# Editing a minibinder against ribosomal-protein-alanine N-acetyltransferase

The target is ribosomal-protein-alanine N-acetyltransferase, an enzyme that acetylates protein N-termini. The site spans helices, strands and loops, and offers a mix of nonpolar side chains, polar side chains and exposed backbone.

Target sequence: MLADGDVVLRPIKLRDQRAWREVNRRNRDWLRPWEATIPPPTPSGPIAHRPTYRQMVRHLRSEANAGRMLPFVIEYQGRLVGQLTVAGITWGSMCSGHVGYWVDQAVAGRGVMPTAVALVVDHCFRTVGLHRIEVCIRPENGPSRRVVEKLGFREEGLRPRYLHIDGAWRDHLVFALTAEEAPDGLLNRWRRAHSRGRSSDGPRNPQNTPGNPA

Starting 72-residue minibinder: DELDELFELLVELVGDEDDAIELLGLLFERGYEVSDAIVLVKTFAEDESASPEERYKRLKNHIKFLAEMDDD

The two are predicted to dock like this:
Amino acid sequence: MLADGDVVLRPIKLRDQRAWREVNRRNRDWLRPWEATIPPPTPSGPIAHRPTYRQMVRHLRSEANAGRMLPFVIEYQGRLVGQLTVAGITWGSMCSGHVGYWVDQAVAGRGVMPTAVALVVDHCFRTVGLHRIEVCIRPENGPSRRVVEKLGFREEGLRPRYLHIDGAWRDHLVFALTAEEAPDGLLNRWRRAHSRGRSSDGPRNPQNTPGNPA
Amino acid sequence: DELDELFELLVELVGDEDDAIELLGLLFERGYEVSDAIVLVKTFAEDESASPEERYKRLKNHIKFLAEMDDD
């Protein structure tokens, strides 16, 4: 469990099905432009299905059991409001992972997502021992870009047609941060930037896709 | 057999038999199949630059995360 004030990150659980479905259903149109989709099957290929919550959690558990993933839910004031996943954890010469996330529109603009990202990045560097964290964001997703830019991630380039999102292969910008670039922690950086007159002006629609479907 | 392989991998990973026994116990308390535990240990062994103490801490922390995730 990771926490700062009213924001908590904890592992996703099967018992979260009801809360997750309620929030996700209420936000469907809001999230659709950033949600991973299954590429169309070939005439001889399998029929692609959107996974059920149980199937999604089973996949996330399988990846976590192999050490490749850390799947969290985001709680705000004790209520499930979103999801954040560290995925693609690779050691050796990389020591890296990437982060995907979404948050309930009802709590957008309250600093929830910037706080959640800061918590998980600090955890990845300090406790997990990763060197580098990436966030891949569609260029059109201004709110998500503002989250990572305010936290000090560097834009490293474009991955053309990187992920299948909202029915098509979509370009993504790569944002990255290394442990050396946040020596005092990202949560402290976020707090100092907003300590006086603590702002609720966090980006209002800070979703991206890469961590959710994995 | 796979259990002997798992134990040998853990000892090699963390450099200490008592720590390896502790980690083995934590994995079995979760009900890990031995083959799945081998995959997990091999994943953490890929960080060859980490000290045995760092690898012990990282694996133990990850097992705790998994235990919290399974606690329904």
């Amino acid at each position: 469990m990771l926490a700062d004030g009213d924001v908590v990150l904890r592992p996703i659980k099967l018992r979260d099905q009801r809360a997750w479905r309620e929030v996700n259903r209420r936000n469907r149109d809001w999230l659709r432009p950033w949600e991973a989709t299954i590429p169309p099957p070939t005439p001889s290929g399998p029929i692609a299905h959107r996974p059920t919550y149980r199937q999604m959690v089973r996949h996330l558990r399988s990846e976590a059991n192999a050490g490749r993933m850390l799947p969290f839910v985001i709680e705000y004031q004790g209520r499930l409001v979103g999801q954040l996943t560290v995925a693609g954890i690779t050691w050796g010469s990389m020591c890296s992972g990437h982060v995907g996330y979404w948050v309930d529109q009802a709590v957008a603009g309250r600093g929830v997502m910037p706080t959640a990202v800061a918590l998980v990045v600090d955890h990845c560097f300090r406790t997990v021992g990763l060197h580098r964290i990436e966030v891949c964001i569609r260029p059109e997703n201004g709110p998500s870009r503002r989250v990572v830019e305010k936290l000090g991630f560097r834009e490293e380039g474009l991955r053309p047609r990187y992920l299948h999102i909202d029915g098509a292969w979509r370009d993504h910008l790569v944002f990255a941060l290394t442990a050396e670039e946040a020596p005092d922690g990202l949560l402290n950086r976020w707090r100092r930037a907003h300590s006086r007159g603590r702002s609720s002006d966090g980006p209002r629609n800070p979703q991206n896709t890469p961590g959710n479907p994995a | 057999d796979e259990l002997d392989e798992l134990f040998e991998l853990l000892v090699e990973l963390v450099g200490d038999e008592d720590d390896a026994i502790e980690l083995l116990g934590l994995l079995f308390e979760r009900g890990y199949e031995v083959s799945d535990a081998i995959v997990l240990v091999k994943t953490f062994a890929e960080d060859e630059s980490a000290s045995p103490e760092e690898r012990y801490k990282r694996l133990k922390n990850h097992i705790k995360f998994l235990a919290e995730m399974d606690d329904d």

Every structure and every effect on binding described here comes from computation, not experiment. Each variant is made from the reference, the best design so far, and compared with it. Edits carry forward only when a variant becomes the new reference.

## D47N

What happens when binder D47, a loop residue resting against target W91, becomes asparagine?

Predicted affinity is about the same, so the starting design remains the reference. N47 still lies against target W91, suggesting that this contact does not need a negative charge.

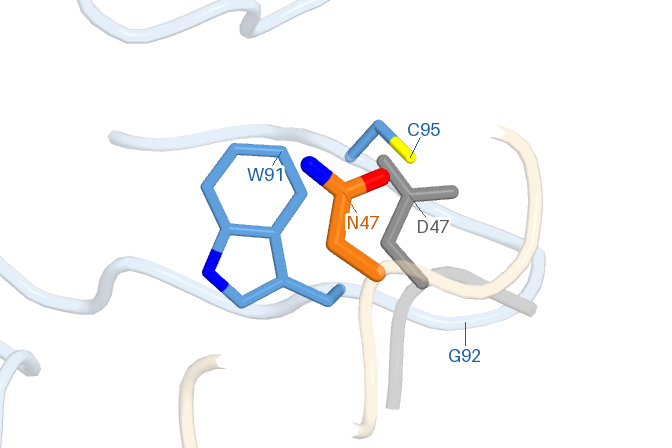
D47N beside target W91, G92 and C95, with the old side chain gray, the new one orange and target residues blue. These views use one predicted model apiece and draw its polar contacts as dashes; only those that persist from model to model count as bonds in the text.

## D71W

Binder D71, in the C-terminal loop, hydrogen-bonds through its backbone to target K13. How does tryptophan fare here?

The variant is predicted to bind far worse. W71 gives up that bond and leans on target R61, which loses its hydrogen bond to the backbone of binder M69. The bulky ring probably shifts the binder's tail.

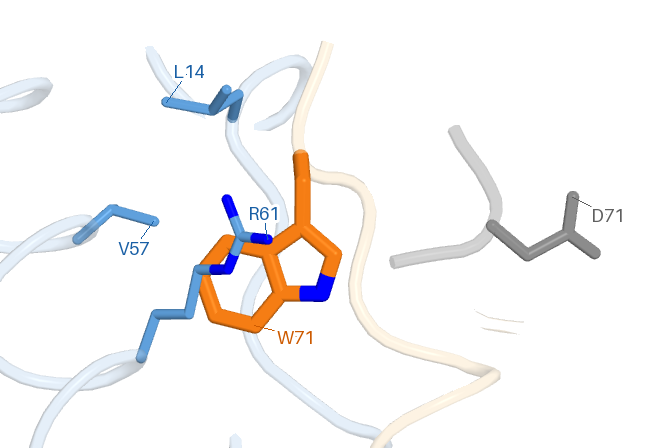
D71W with target L14, V57 and R61, the old binder overlaid on the new pose.

## F65V

Binder F65, on helix 4, nestles against target P11, L70, P71 and F72. What does valine do in its place?

Predicted affinity falls sharply. The binder cannot be placed reliably, so its new contacts are unknown. Valine is probably too short to fill the nonpolar patch that the ring covers.

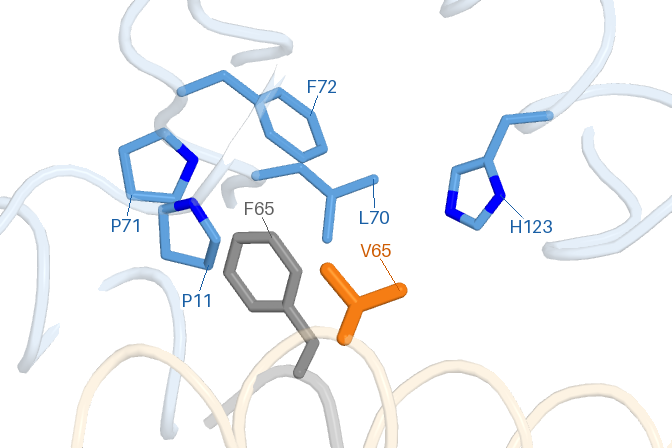
F65V with target P11, L70, P71, F72 and H123.

## R58W

What if binder R58, which reaches from helix 4 to target V128 and G129, becomes tryptophan?

The modelled interaction gets much weaker. W58 keeps both contacts, touches target T127 and bonds to its backbone. Elsewhere, binder E46 and E68 lose their hydrogen bonds to target G92 and M1. Accommodating the rigid ring may cost more than its local contacts repay.

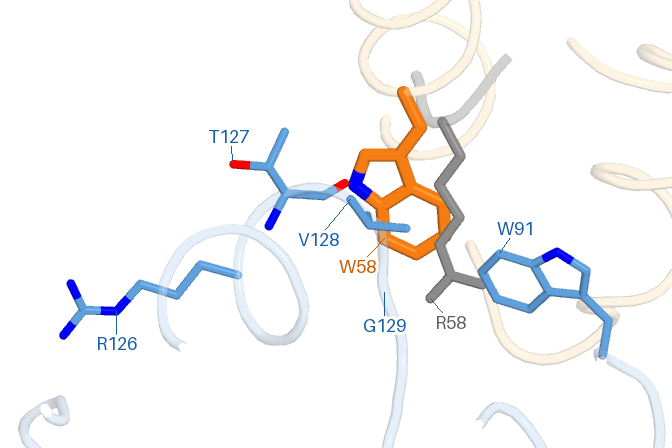
R58W with target W91, R126, T127, V128 and G129.

## M69Q

Binder M69, on helix 4, lies among target P11, R61, A64 and P71. How does glutamine compare?

It is predicted to impair binding severely. Q69 keeps target P11 and R61 and adds a hydrogen bond to N65, but loses A64 and P71. This partly nonpolar recess likely suits a thioether better than an amide, which is costly to strip of water.

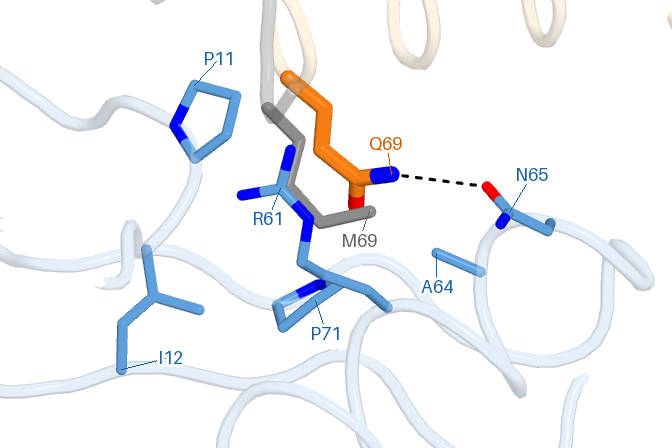
M69Q with target P11, I12, R61, A64, N65 and P71.

## H62Q+E68Q

On helix 4, binder H62 bonds to the backbone of target A64, while binder E68 bonds to that of target M1 and touches P11. What if both become glutamine?

Predicted affinity falls. Q62 bonds to the backbones of target A64 and M69, and Q68 retains only target P11. The backbone bond between binder E46 and target G92 also disappears, as does the contact of binder D47 with target W91. The binder may sit differently, but neither edit can be singled out.

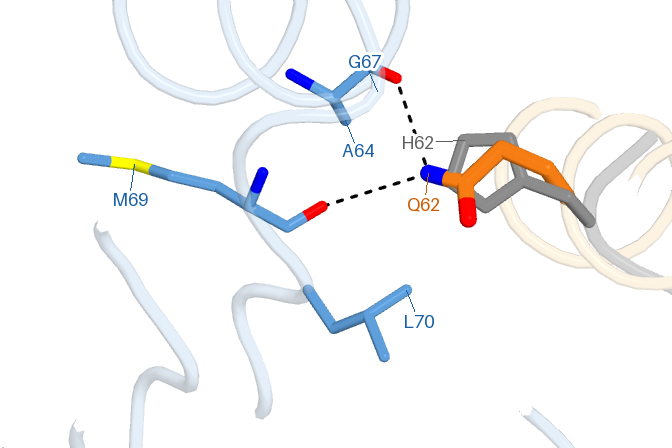
H62Q with target A64, G67, M69 and L70.

## E68I

What follows when binder E68 alone, with its contacts to target M1 and P11, becomes isoleucine?

This variant is predicted to bind worse. I68 still touches target P11 but loses the bond to M1. That bond also vanishes in D47N without a clear cost, so the missing negative charge, a feature shared with E68Q, may matter more.

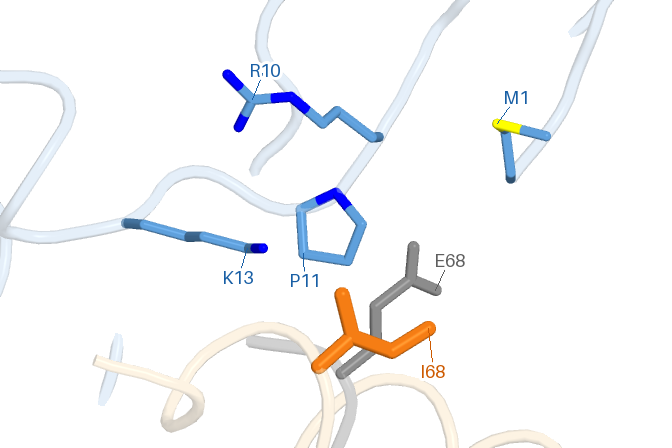
E68I with target M1, R10, P11 and K13.

## Y32N+L40M

Binder loop residue Y32 rests on target N65 and bonds to its backbone, while binder L40, on helix 3, only grazes target N65, A66 and G67. What do asparagine at 32 and methionine at 40 bring?

The modelled interaction is about as strong as before. N32 nearly loses touch with target N65, whereas M40 settles against N65 and A66. A loss and a gain may cancel.

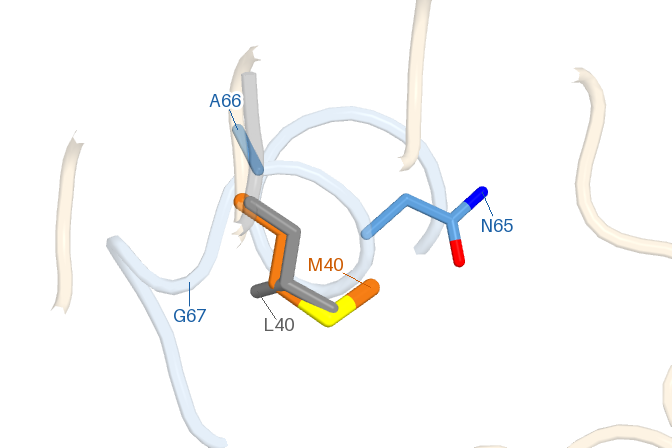
L40M with target N65, A66 and G67.

## E46F

Binder E46, on helix 3, shares a backbone-to-backbone hydrogen bond with target G92. What is the effect of phenylalanine?

Predicted affinity falls steeply. F46 only brushes target W91 and G92, the bond is gone, and binder V39 and D47 lose their contacts with target A66 and W91. A side chain can influence a backbone bond, here perhaps by changing how the helix meets the target loop.

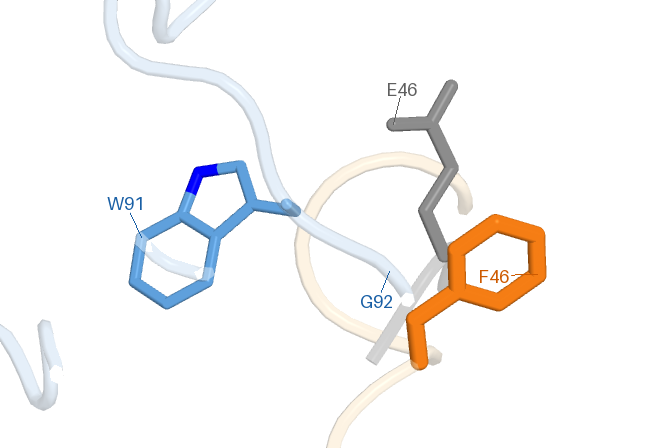
E46F with target W91 and G92.

## R30I

What happens when binder R30, on helix 2 and just within reach of target N65, becomes isoleucine?

Predicted binding is essentially unchanged. I30 has no lasting contact with the target, and the position probably contributes little in this reference.

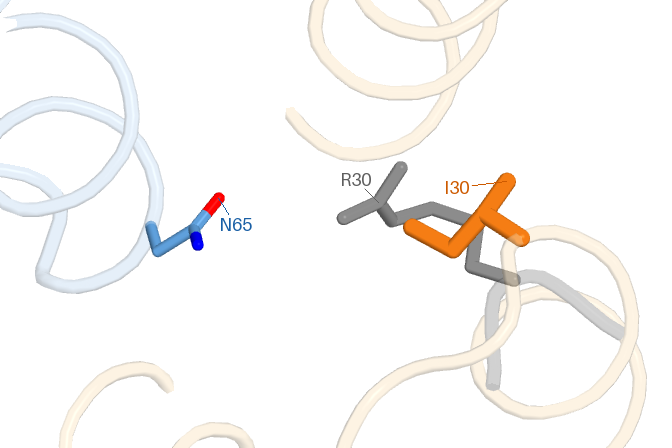
R30I with target N65.

## L40R+F65M

Binder L40 skims target N65, A66 and G67, and binder F65 covers the patch around target P71. How do arginine at 40 and methionine at 65 fare together?

The pair is predicted to bind far worse, and the modelled placement is too uncertain to read contacts from. Loss of the aromatic ring is a plausible cause, consistent with F65V, although L40R may contribute.

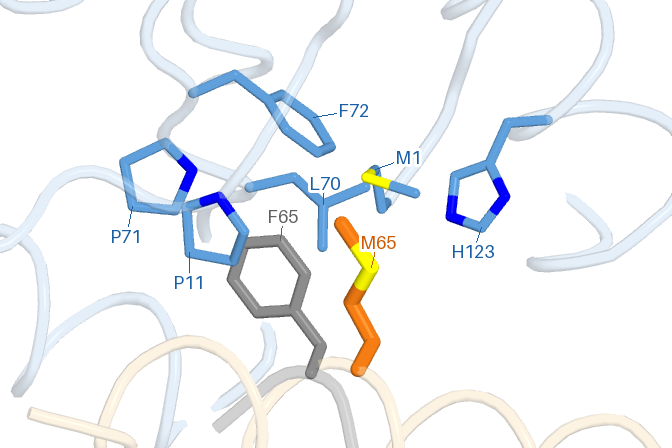
F65M with target M1, P11, L70, P71, F72 and H123.

## D1S+Y32F

Binder D1, at the N-terminus, has no stable target contact, while binder Y32 touches and hydrogen-bonds to target N65. What if they become serine and phenylalanine, respectively?

Predicted affinity rises, and this variant becomes the reference. S1 makes no stable contact either, and F32 stays against target N65 without the hydrogen bond. Binder M69 trades target A64 for I12, and binder N61 leaves target T127. These contacts do not clearly explain the gain, and neither edit is tested alone.

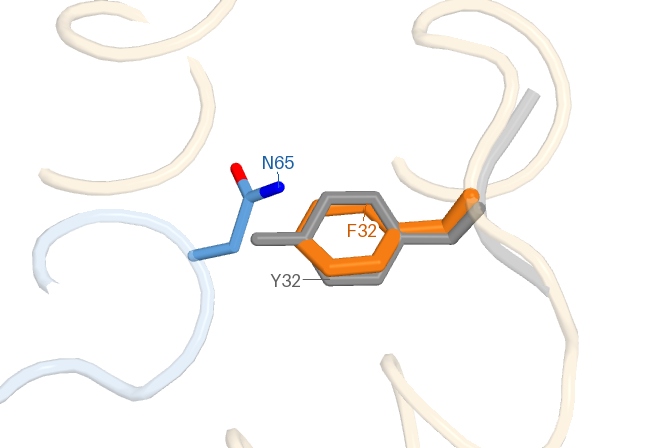
Y32F with target N65.

## T43V+D72E

Binder T43, on helix 3, bonds to the backbone of target A66 and touches G67. The binder's last residue, D72, now rests on target R15 and forms a salt bridge with R61. What do valine at 43 and glutamate at 72 change?

Predicted affinity holds about level, and the reference stays. V43 lacks the bonding hydroxyl and only grazes the target, while E72 finds no steady partner. The lost polar contacts may be worth little, or new contacts from binder E46 and D47 to target W91 and C95 may compensate.

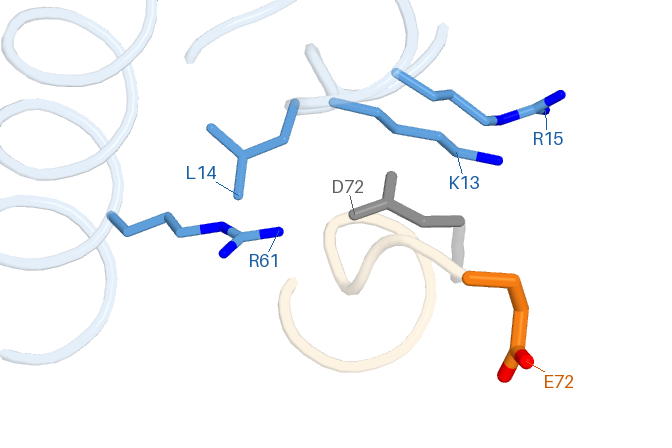
D72E with target K13, L14, R15 and R61.

## D47N again

Binder D47 still lies against target W91. What does asparagine do there with D1S+Y32F in place?

It is predicted to improve binding, and the variant becomes the reference. N47 keeps its contact with target W91, and binder E46 now joins it. Binder D71 moves its hydrogen bonding from target K13 to the backbone of L14. A neutral amide may sit more comfortably by the ring, but since the same edit made no clear difference earlier, any benefit seems to depend on the rest of the binder.

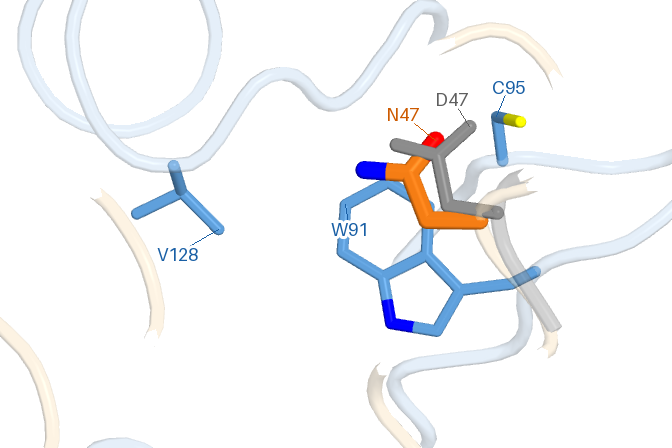
D47N with target W91, C95 and V128.

## E46L+H62M

Binder E46 now touches target W91 as well as bonding to G92, and binder H62 bonds to the backbone of target A64. What comes of leucine at 46 and methionine at 62?

The modelled interaction gets far weaker. L46 touches target W91 and M62 touches target L70, but both hydrogen bonds are lost, and binder R30 and F32 lose contacts with target N65. Nonpolar contact apparently cannot replace those bonds, though each edit's share is unknown.

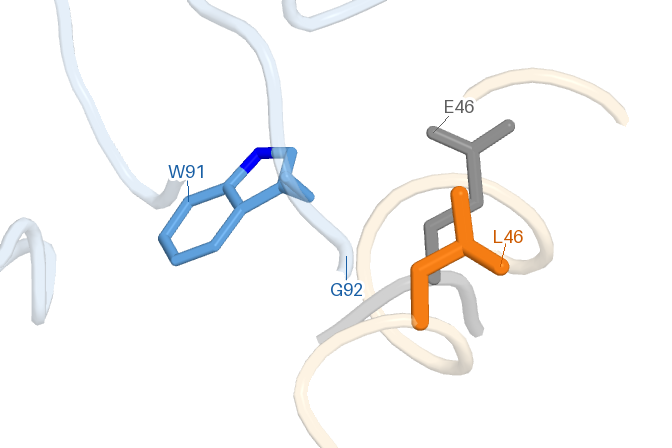
E46L with target W91 and G92.

## The resulting design

The best design overall carries D1S+Y32F+D47N. It is predicted to bind far better than the start, and its interface is modelled with confidence.

Final sequence: SELDELFELLVELVGDEDDAIELLGLLFERGFEVSDAIVLVKTFAENESASPEERYKRLKNHIKFLAEMDDD

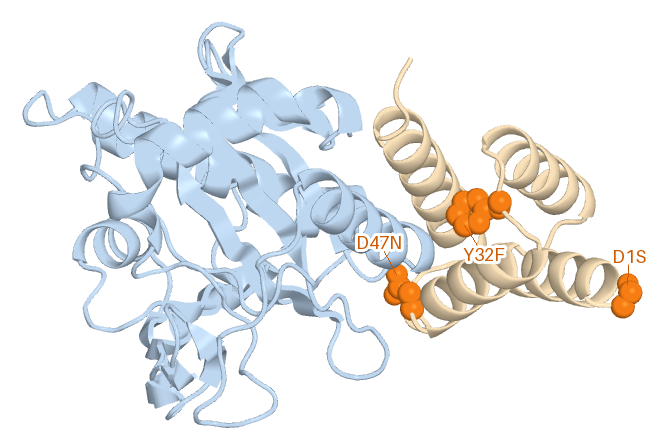
The whole final complex, with the target pale blue, the binder pale orange and the side chains that differ from the start as orange spheres.

## What does this target want from a binder?

The predictions favor a nonpolar anchor on binder helix 4: an aromatic F65 over target P11, L70, P71 and F72, with methionine at binder position 69 beside it. They also favor keeping binder E46 and H62, which bond to the backbones of target G92 and A64. Every variant that loses the G92 bond is predicted to bind worse, although H62 is never edited alone. Arginine at binder position 58 and glutamate at 68 are preferred to the replacements tried.

In the binder's loops, the predictions favor F32 against target N65, tested only together with S1, and in that setting N47 against target W91. Binder positions 30, 43 and 72 appear more tolerant.

The changes to avoid, by these predictions, are large rings at binder positions 46, 58 and 71, loss of the ring at 65, and a polar amide at 69. A new contact at the edited position is no guarantee of a gain, especially when hydrogen bonds elsewhere are lost.